Mutational analysis of a minibinder against a Rhodococcus Mce-associated membrane protein

The target was an Mce-associated membrane protein from an unclassified Rhodococcus, possibly a single domain of it. The site examined spanned helices, strands and loops, and mixed nonpolar, polar and charged side chains.

Target sequence: MLYGKVRTAEDTDTSRSQAVTAARDLLPKVLSYDYNSLDASLTGATDALTGDFKSDFEQLVDSTVRPSAIERKIVTTTVVQDASVVNADQGRATVLAFINQSTTAADQQTPKIDGARLRIGLEKVDGQWLISSIDPV

Starting 80-residue binder: MSNPEKLKAYLNRAESPIALIFAFKLFKESLKDPEFREYVKKLIREGIGEVDMDTDEGLTEAFLKFMEYLVIHPEERENQ

This is the structural model for those sequences.
């Protein structure tokens, strides 16, 4: 009984740390892309995702982002300003992240810079934390 | 115009790809409401006819037309 309680608390602390690290590492991959290396960018993004969100992202990206990125020569770079875990267990986590995005395009003279506050869902799949949802807050 | 060309025209008005991802997710959730689903069907019928929003292609076409409509008619956003 006592041994099980201690192990569960330690596993939760490990999951919280892993989830924050995963969110910091994966968010730039999901939310950044460069028309000069678009296939690599979008493959890196989809590999960071899991579940229904992965399927939705692939559907939207192929239908909307890919053609426009090539035409407008879009480069989007995402930086995670801050991230903190909201909750985590051994297989699921929620992280709150603050990001900045910089976007350049051929039809824009100056970069557009945007900030966002995001709620990130993560799921552990085959030992890897992957992003299962991104929601604005 | 082809669907990629329609998407391109819309994206020229969108400033952030992340905003499109959020809008698409919100659109899909909103289609669970039968009244909103009928509203969307009526809205897009004039532009692209009947679409099957249960398919990936139909859902994408409906989304793009709906977003195009909201950009052209900003006051309609307040009445929903």
């Amino acid at each position: 009984m006592l041994y099980g309680k201690v192990r569960t608390a330690e596993d939760t602390d490990t999951s919280r740390s892993q989830a924050v690290t995963a969110a910091r590492d994966l968010l730039p991959k999901v939310l950044s892309y460069d028309y000069n290396s678009l296939d690599a960018s979008l493959t890196g993004a989809t590999d960071a995702l899991t579940g229904d969100f992965k399927s939705d992202f692939e559907q939207l990206v192929d239908s909307t982002v890919r053609p426009s990125a090539i035409e407008r020569k879009i480069v989007t770079t995402t930086v995670v300003q801050d991230a903190s875990v909201v909750n985590a267990d051994q297989g699921r986590a929620t992280v709150l992240a603050f990001i900045n995005q910089s976007t350049t395009a051929a039809d824009q003279q100056t970069p557009k810079i945007d900030g966002a506050r995001l709620r990130i869902g993560l799921e552990k799949v085959d030992g890897q934390w992957l992003i299962s949802s991104i929601d604005p807050v | 115009m082809s669907n990629p060309e329609k998407l391109k025209a819309y994206l020229n008005r969108a400033e952030s790809p992340i905003a499109l991802i959020f809008a698409f997710k919100l659109f899909k959730e909103s289609l669970k409401d039968p009244e909103f689903r009928e509203y969307v069907k009526k809205l897009i019928r004039e532009g692209i006819g009947e679409v099957d929003m249960d398919t990936d292609e139909g859902l994408t076409e409906a989304f793009l037309k709906f977003m195009e409509y909201l950009v052209i008619h900003p006051e309609e956003r307040e009445n929903q």

All structures and binding effects were computed, and however reasonable they look, none was measured. The starting binder, which had no reliably modelled pose, was the first working design. All mutations were in the binder.

Round 1. E15F, in a loop, and E61Q, in helix 4, replaced glutamates with no defined contacts. Predicted affinity was essentially unchanged, and neither was kept. F15 rested against target S68, while Q61 found no lasting partner.

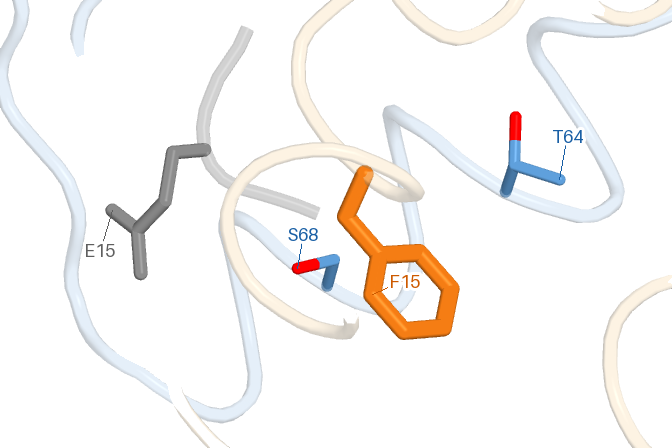
E15F is shown near target T64 and S68, with the old binder overlaid on the new pose, the old side chain gray, the new one orange and target residues blue. Throughout, dashed lines are the polar contacts of just the one model drawn; a bond that most other predictions lack is treated as absent in the text.

Round 2. L11M and N12H altered helix 1 of the still unplaced binder. The pair was expected neither to help nor to hurt and was dropped. Neither new side chain engaged the target consistently.

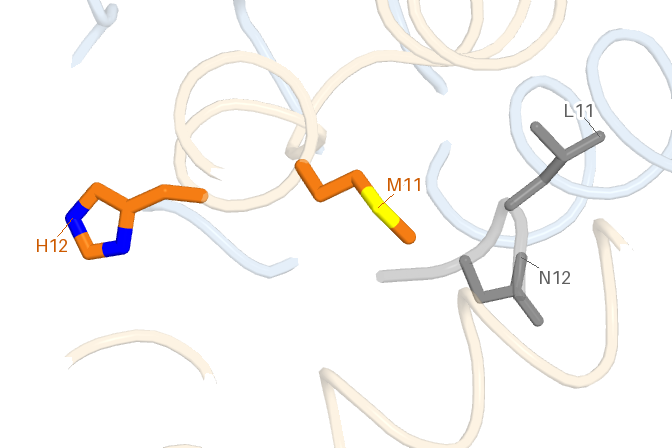
L11M and N12H are shown with no target residue close enough to draw.

Round 3. A14Q, in a loop, and D56T, in helix 4, also changed residues without established partners. The modelled interface was no better, so the starting sequence remained. T56 met target Q59, apparently to little effect, and Q14 made no stable contact.

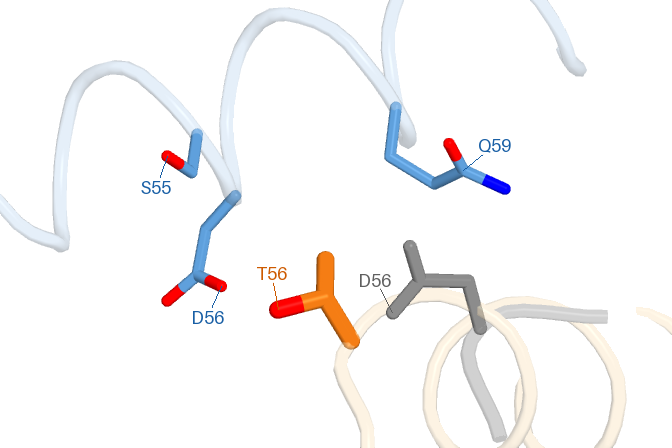
Binder mutation D56T is shown with target S55, D56 and Q59.

Round 4. E15L, in the loop, was paired with I44V, in helix 3; neither original residue had a known contact. Predicted binding stayed level, and both were discarded. The binder still lacked a dependable pose.

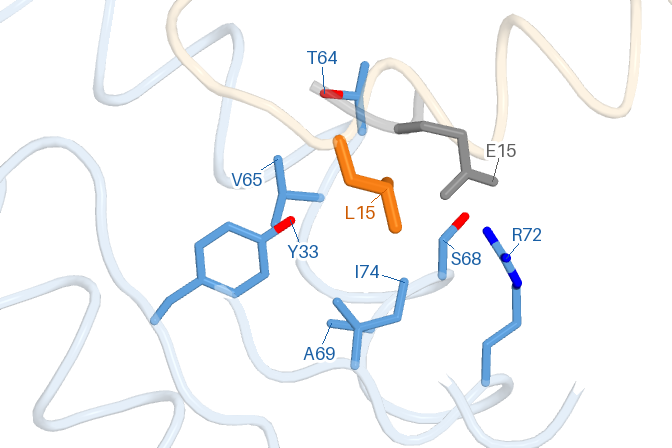
E15L is shown near target Y33, V65, S68 and I74.

Round 5. Loop mutation E15F was combined with P17F, in helix 2, again at positions without defined contacts. Predicted affinity rose, and this became the working design. F15 lay against target Q101 and D114, and F17 against target F57, L60, V61 and V65. Burying an aromatic ring among these nonpolar residues plausibly anchored the binder. E15F had brought no gain in round 1, which suggested a role for P17F, although it was never tested alone.

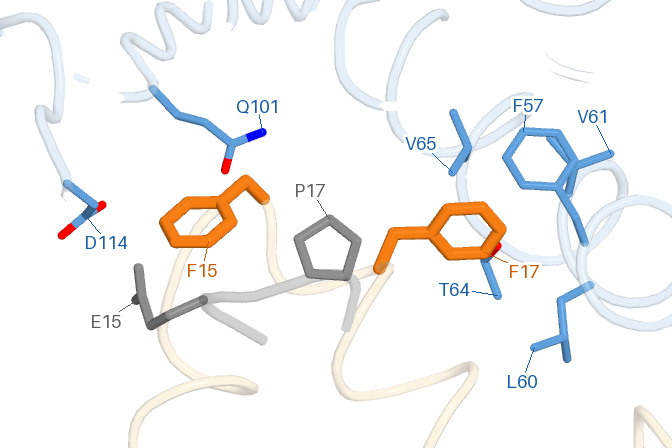
E15F and P17F are shown with target F57, L60, V61, V65, Q101 and D114.

Round 6. G58Q and E68A, in helix 4, and P74Q, in a loop, replaced residues that had no steady hold on the target. The modelled interface improved greatly, and all three were carried forward. A68 packed against target T64, Q74 grazed target R72, and Q58 remained unengaged.

The pose also shifted. Binder F15 gained target K112, and S16 hydrogen-bonded to target D114. F17 exchanged target L60 and V61 for L31, while binder D56 left target Q59. A small alanine may have let helix 4 settle closer, but no mutation's share was isolated.

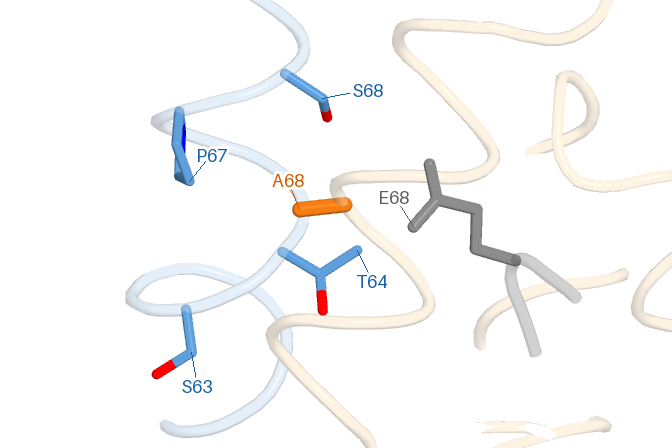
E68A is shown with target S63, T64, P67 and S68.

Round 7. R13N, in helix 1, removed a salt bridge to target D114. V71Q, in helix 4, replaced a valine that touched target S68 and made a backbone hydrogen bond to target R72. Predicted affinity held steady, and the working design stood. N13 hydrogen-bonded to target K112 and D114. Q71 kept the valine's contacts, hydrogen-bonded to S68 and reached target I74. The new polar bonds may only have offset the lost bridge.

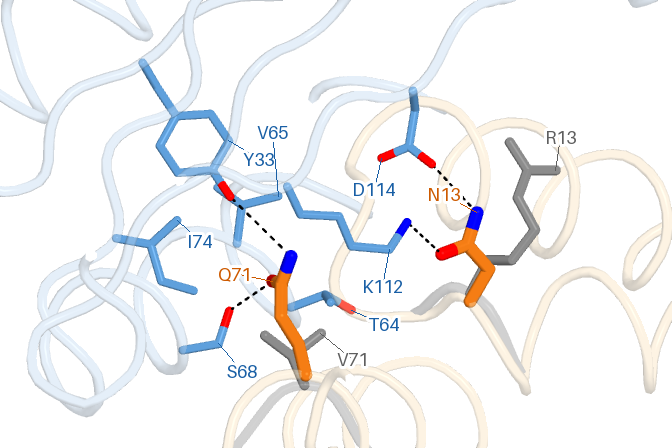
V71Q and R13N are shown with target S68, I74, K112 and D114.

Round 8. R13E reversed the charge facing target D114, and E75P changed a noncontacting loop residue. No appreciable change in binding was predicted, and neither was adopted. E13 formed a salt bridge with target K112 but sat close to the like-charged D114. These opposite target charges probably let position 13 find a partner either way. P75 stayed unengaged.

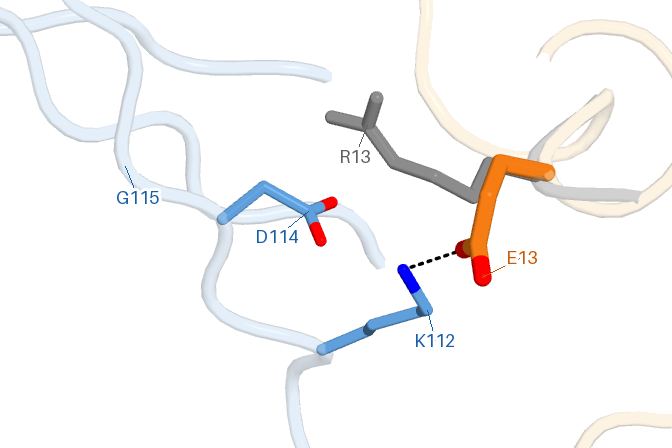
R13E is shown with target K112, D114 and G115.

Round 9. I18T and F24D altered helix 2, and E76S a loop residue without stable contacts. I18 had packed against target L31, Q101, A116 and L118, with a backbone hydrogen bond to Q101. F24 had covered target D56, Q59 and L60. Predicted affinity fell sharply, and the variant was rejected. No reliable pose remained. Threonine may have been too small and polar for its largely nonpolar pocket, and aspartate may have been repelled by target D56, but these effects were not separated.

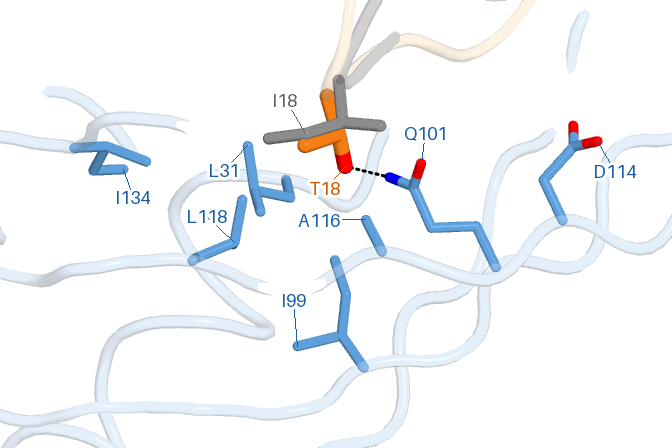
I18T is shown with target L31, I99, Q101, A116 and L118.

Round 10. D54E lengthened a noncontacting loop residue, and K65E reversed a helix 4 charge that brushed target S63. The modelled interface neither improved nor deteriorated, and both were left out. Neither glutamate held a contact, consistent with peripheral positions.

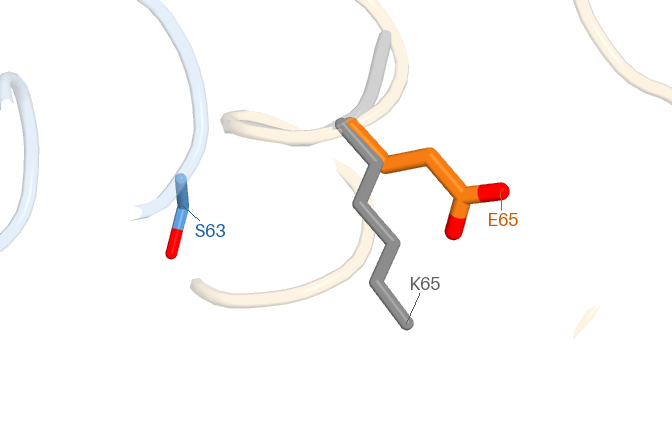
K65E is shown with target S63.

Round 11. R13E, opposite target D114, was joined by F22L and F24Y in helix 2. F22 had spanned target L118, I134, D135 and P136, and F24 target D56, Q59 and L60. Predicted affinity barely moved, so the working design was retained. E13 again paired with target K112, and L22 kept only P136. Y24 preserved the ring's packing and added a hydrogen bond to Q59, possibly compensating for the smaller residue at 22.

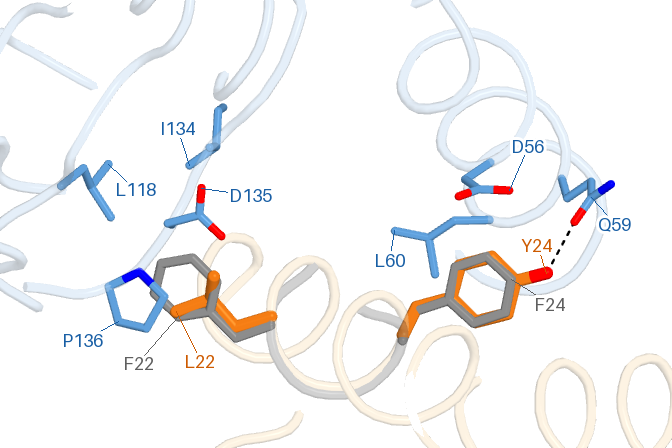
F24Y and F22L are shown with target D56, Q59, L60, L118, I134 and P136.

Round 12. F15L, F22V and F24N replaced three aromatic rings. Loop residue F15 had contacted target R72, T103, A105, Q108 and K112, while F22 lay on the strand around target I134 and F24 on the helix around target Q59. The set was expected to leave binding much as it was and was not kept. L15 touched target I74 and T103, V22 only P136, and N24 only L60. Binder I18 and I21 gained target I99 and F57, respectively. This repacking may have compensated, though the contacts did not fully explain the tolerance.

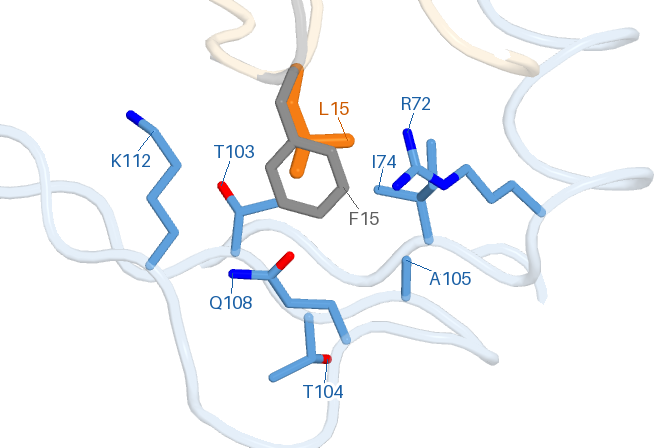
F15L is shown with target R72, I74, T103, A105, Q108 and K112.

Round 13. F15L, which removed the ring beside target T103 and K112, was combined with M67R and A68L in helix 4. M67 had skimmed target L60 and T64, and A68 had packed against T64. Predicted affinity decreased, and the mutations were discarded. L15 touched only target I74, and R67 grazed T64. L68 reached target T64, P67 and S68, but binder L64 lost target L60. Since F15L had been tolerated in round 12, the added bulk or charge on helix 4 was the likelier cause.

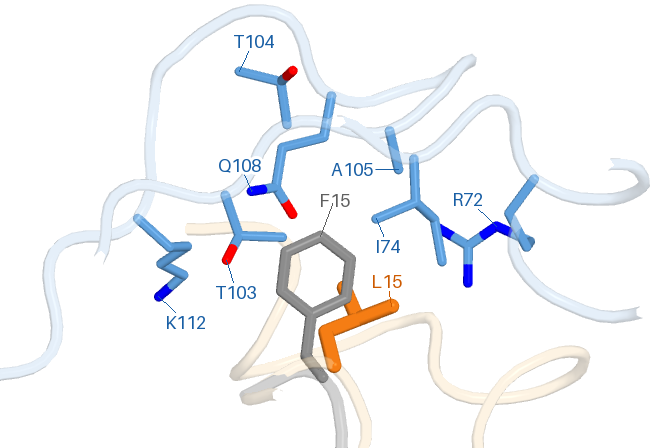
F15L is shown among target R72, I74, T103, A105 and K112.

Round 14. R13N removed the bridge to target D114, and I18L reshaped the helix 2 residue lodged among target L31, Q101, A116 and L118. Predicted affinity was similar, and neither was retained. N13 hydrogen-bonded to target K112. L18 packed against target L31, I99 and L118 without the backbone bond to Q101, suggesting that nonpolar bulk mattered more here than exact shape.

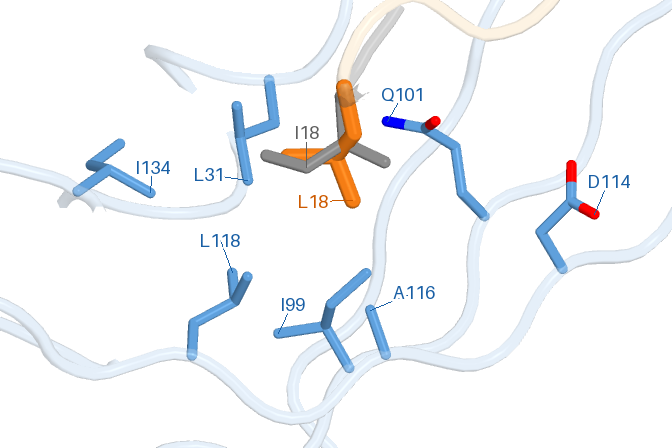
I18L is shown with target L31, I99, Q101, A116 and L118.

Round 15. R13E, facing target D114, was paired with L20Q, at a helix 2 position in slight contact with target L60 and T64. The computed effect on binding was negligible, and the working design stayed. E13 bridged to target K112 once more. Q20 only skimmed target L60, T64 and V65, so its polarity probably cost little.

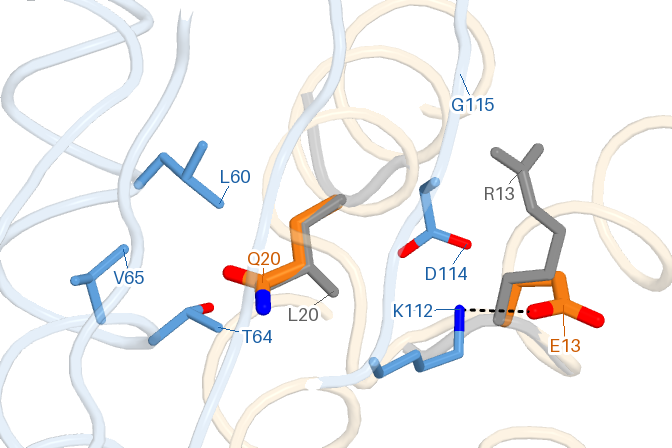
R13E and L20Q are shown with target L60, T64, V65, K112 and D114.

Round 16. S16R replaced the loop serine hydrogen-bonded to target D114. F17I replaced the helix 2 ring among target L31, Y33, F57 and V65, and I72V shortened a helix 4 residue on target S68 and E71. The modelled interface was comparable, and none was adopted. R16 formed a salt bridge with D114, and V72 kept the same partners. I17 lost only F57, which binder I21 picked up, so an aliphatic residue appeared adequate in this combination.

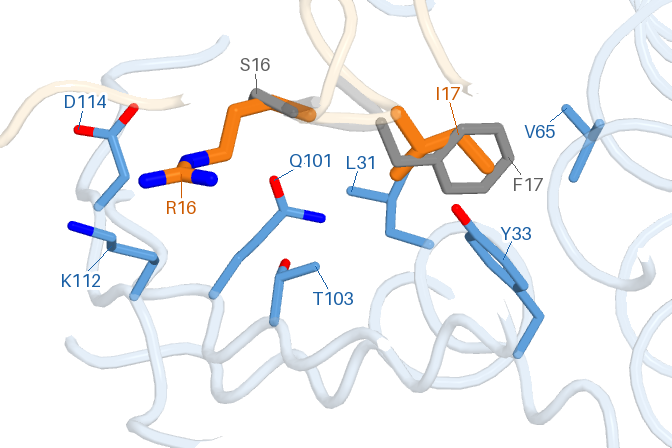
F17I and S16R are shown with target L31, Y33, V65 and D114.

Round 17. R13D changed the partner of target D114, I21L a helix 2 residue on target F53 and L60, and K65Q the lysine near target S63. Predicted affinity neither rose nor fell appreciably, and the set was dropped. D13 paired with target K112 while close to D114, and Q65 still grazed S63. L21 kept its partners and added target I134, as suited a similarly nonpolar residue, but binder S16 lost its bond to D114.

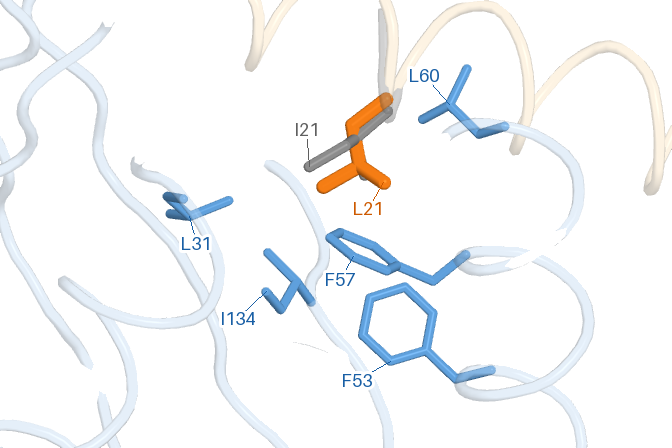
I21L is shown with target L31, F53, F57, L60 and I134.

Round 18. F15Y added a hydroxyl to the ring contacting target R72, T103, A105, Q108 and K112, and E75Y replaced an unengaged loop glutamate. The pair was predicted neither to boost nor to diminish binding and was not kept. Y15 lay against K112 and target D114, while Y75 covered R72, A105, Q108 and target I74. One ring thus largely took over the other's surface, which may explain the absence of gain.

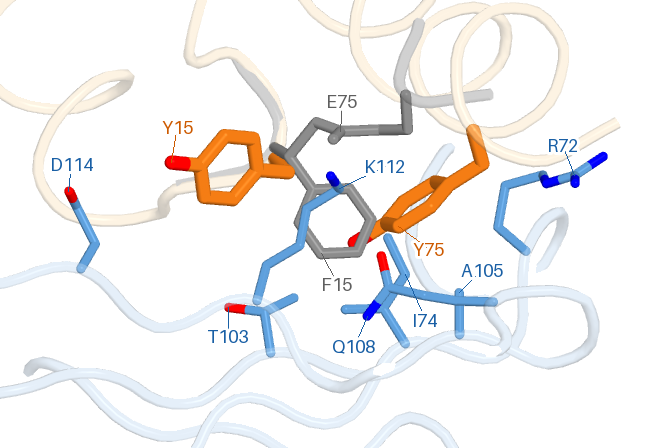
F15Y and E75Y are shown with target R72, I74, A105, Q108, K112 and D114.

The best design was that of round 6, carrying E15F, P17F, G58Q, E68A and P74Q. Its interface was modelled with confidence, and its predicted binding was far better than that of the start.

Final sequence: MSNPEKLKAYLNRAFSFIALIFAFKLFKESLKDPEFREYVKKLIREGIGEVDMDTDEQLTEAFLKFMAYLVIHQEERENQ

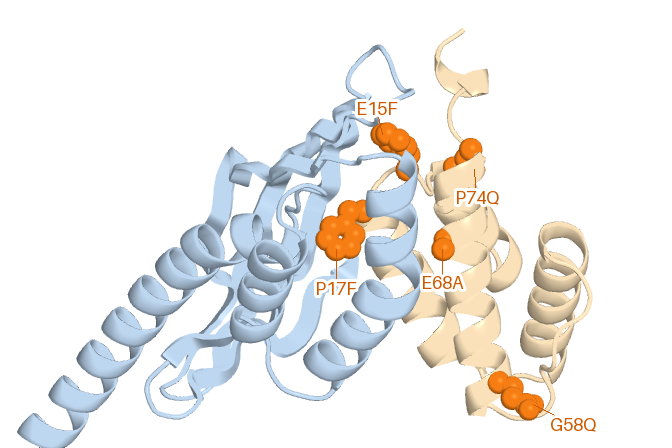
The final complex is shown with the target pale blue, the binder pale orange and the side chains that differ from the start as orange spheres.

The predictions favored a nonpolar face on binder helix 2, with F or I at 17 against target L31, Y33 and V65, I or L at 18 against target L31 and L118, and I or L at 21 against target F53 and L60. Phenylalanines at 15, 22 and 24 extended this surface but could be replaced by smaller residues. Helix 4 added packing along the target helix through binder L64, A68, V71 and I72, with backbone hydrogen bonds to target T64 and R72.

Around this core, binder K25 and K28 formed salt bridges with target D135 and D56, although their value was untested. Position 13 accepted either charge or asparagine beside target K112 and D114, and position 16 accepted serine or arginine. The predictions argued against a small polar residue at 18 together with an acid at 24, and against arginine at 67 together with a bulkier residue at 68; each warning rested on a combined variant.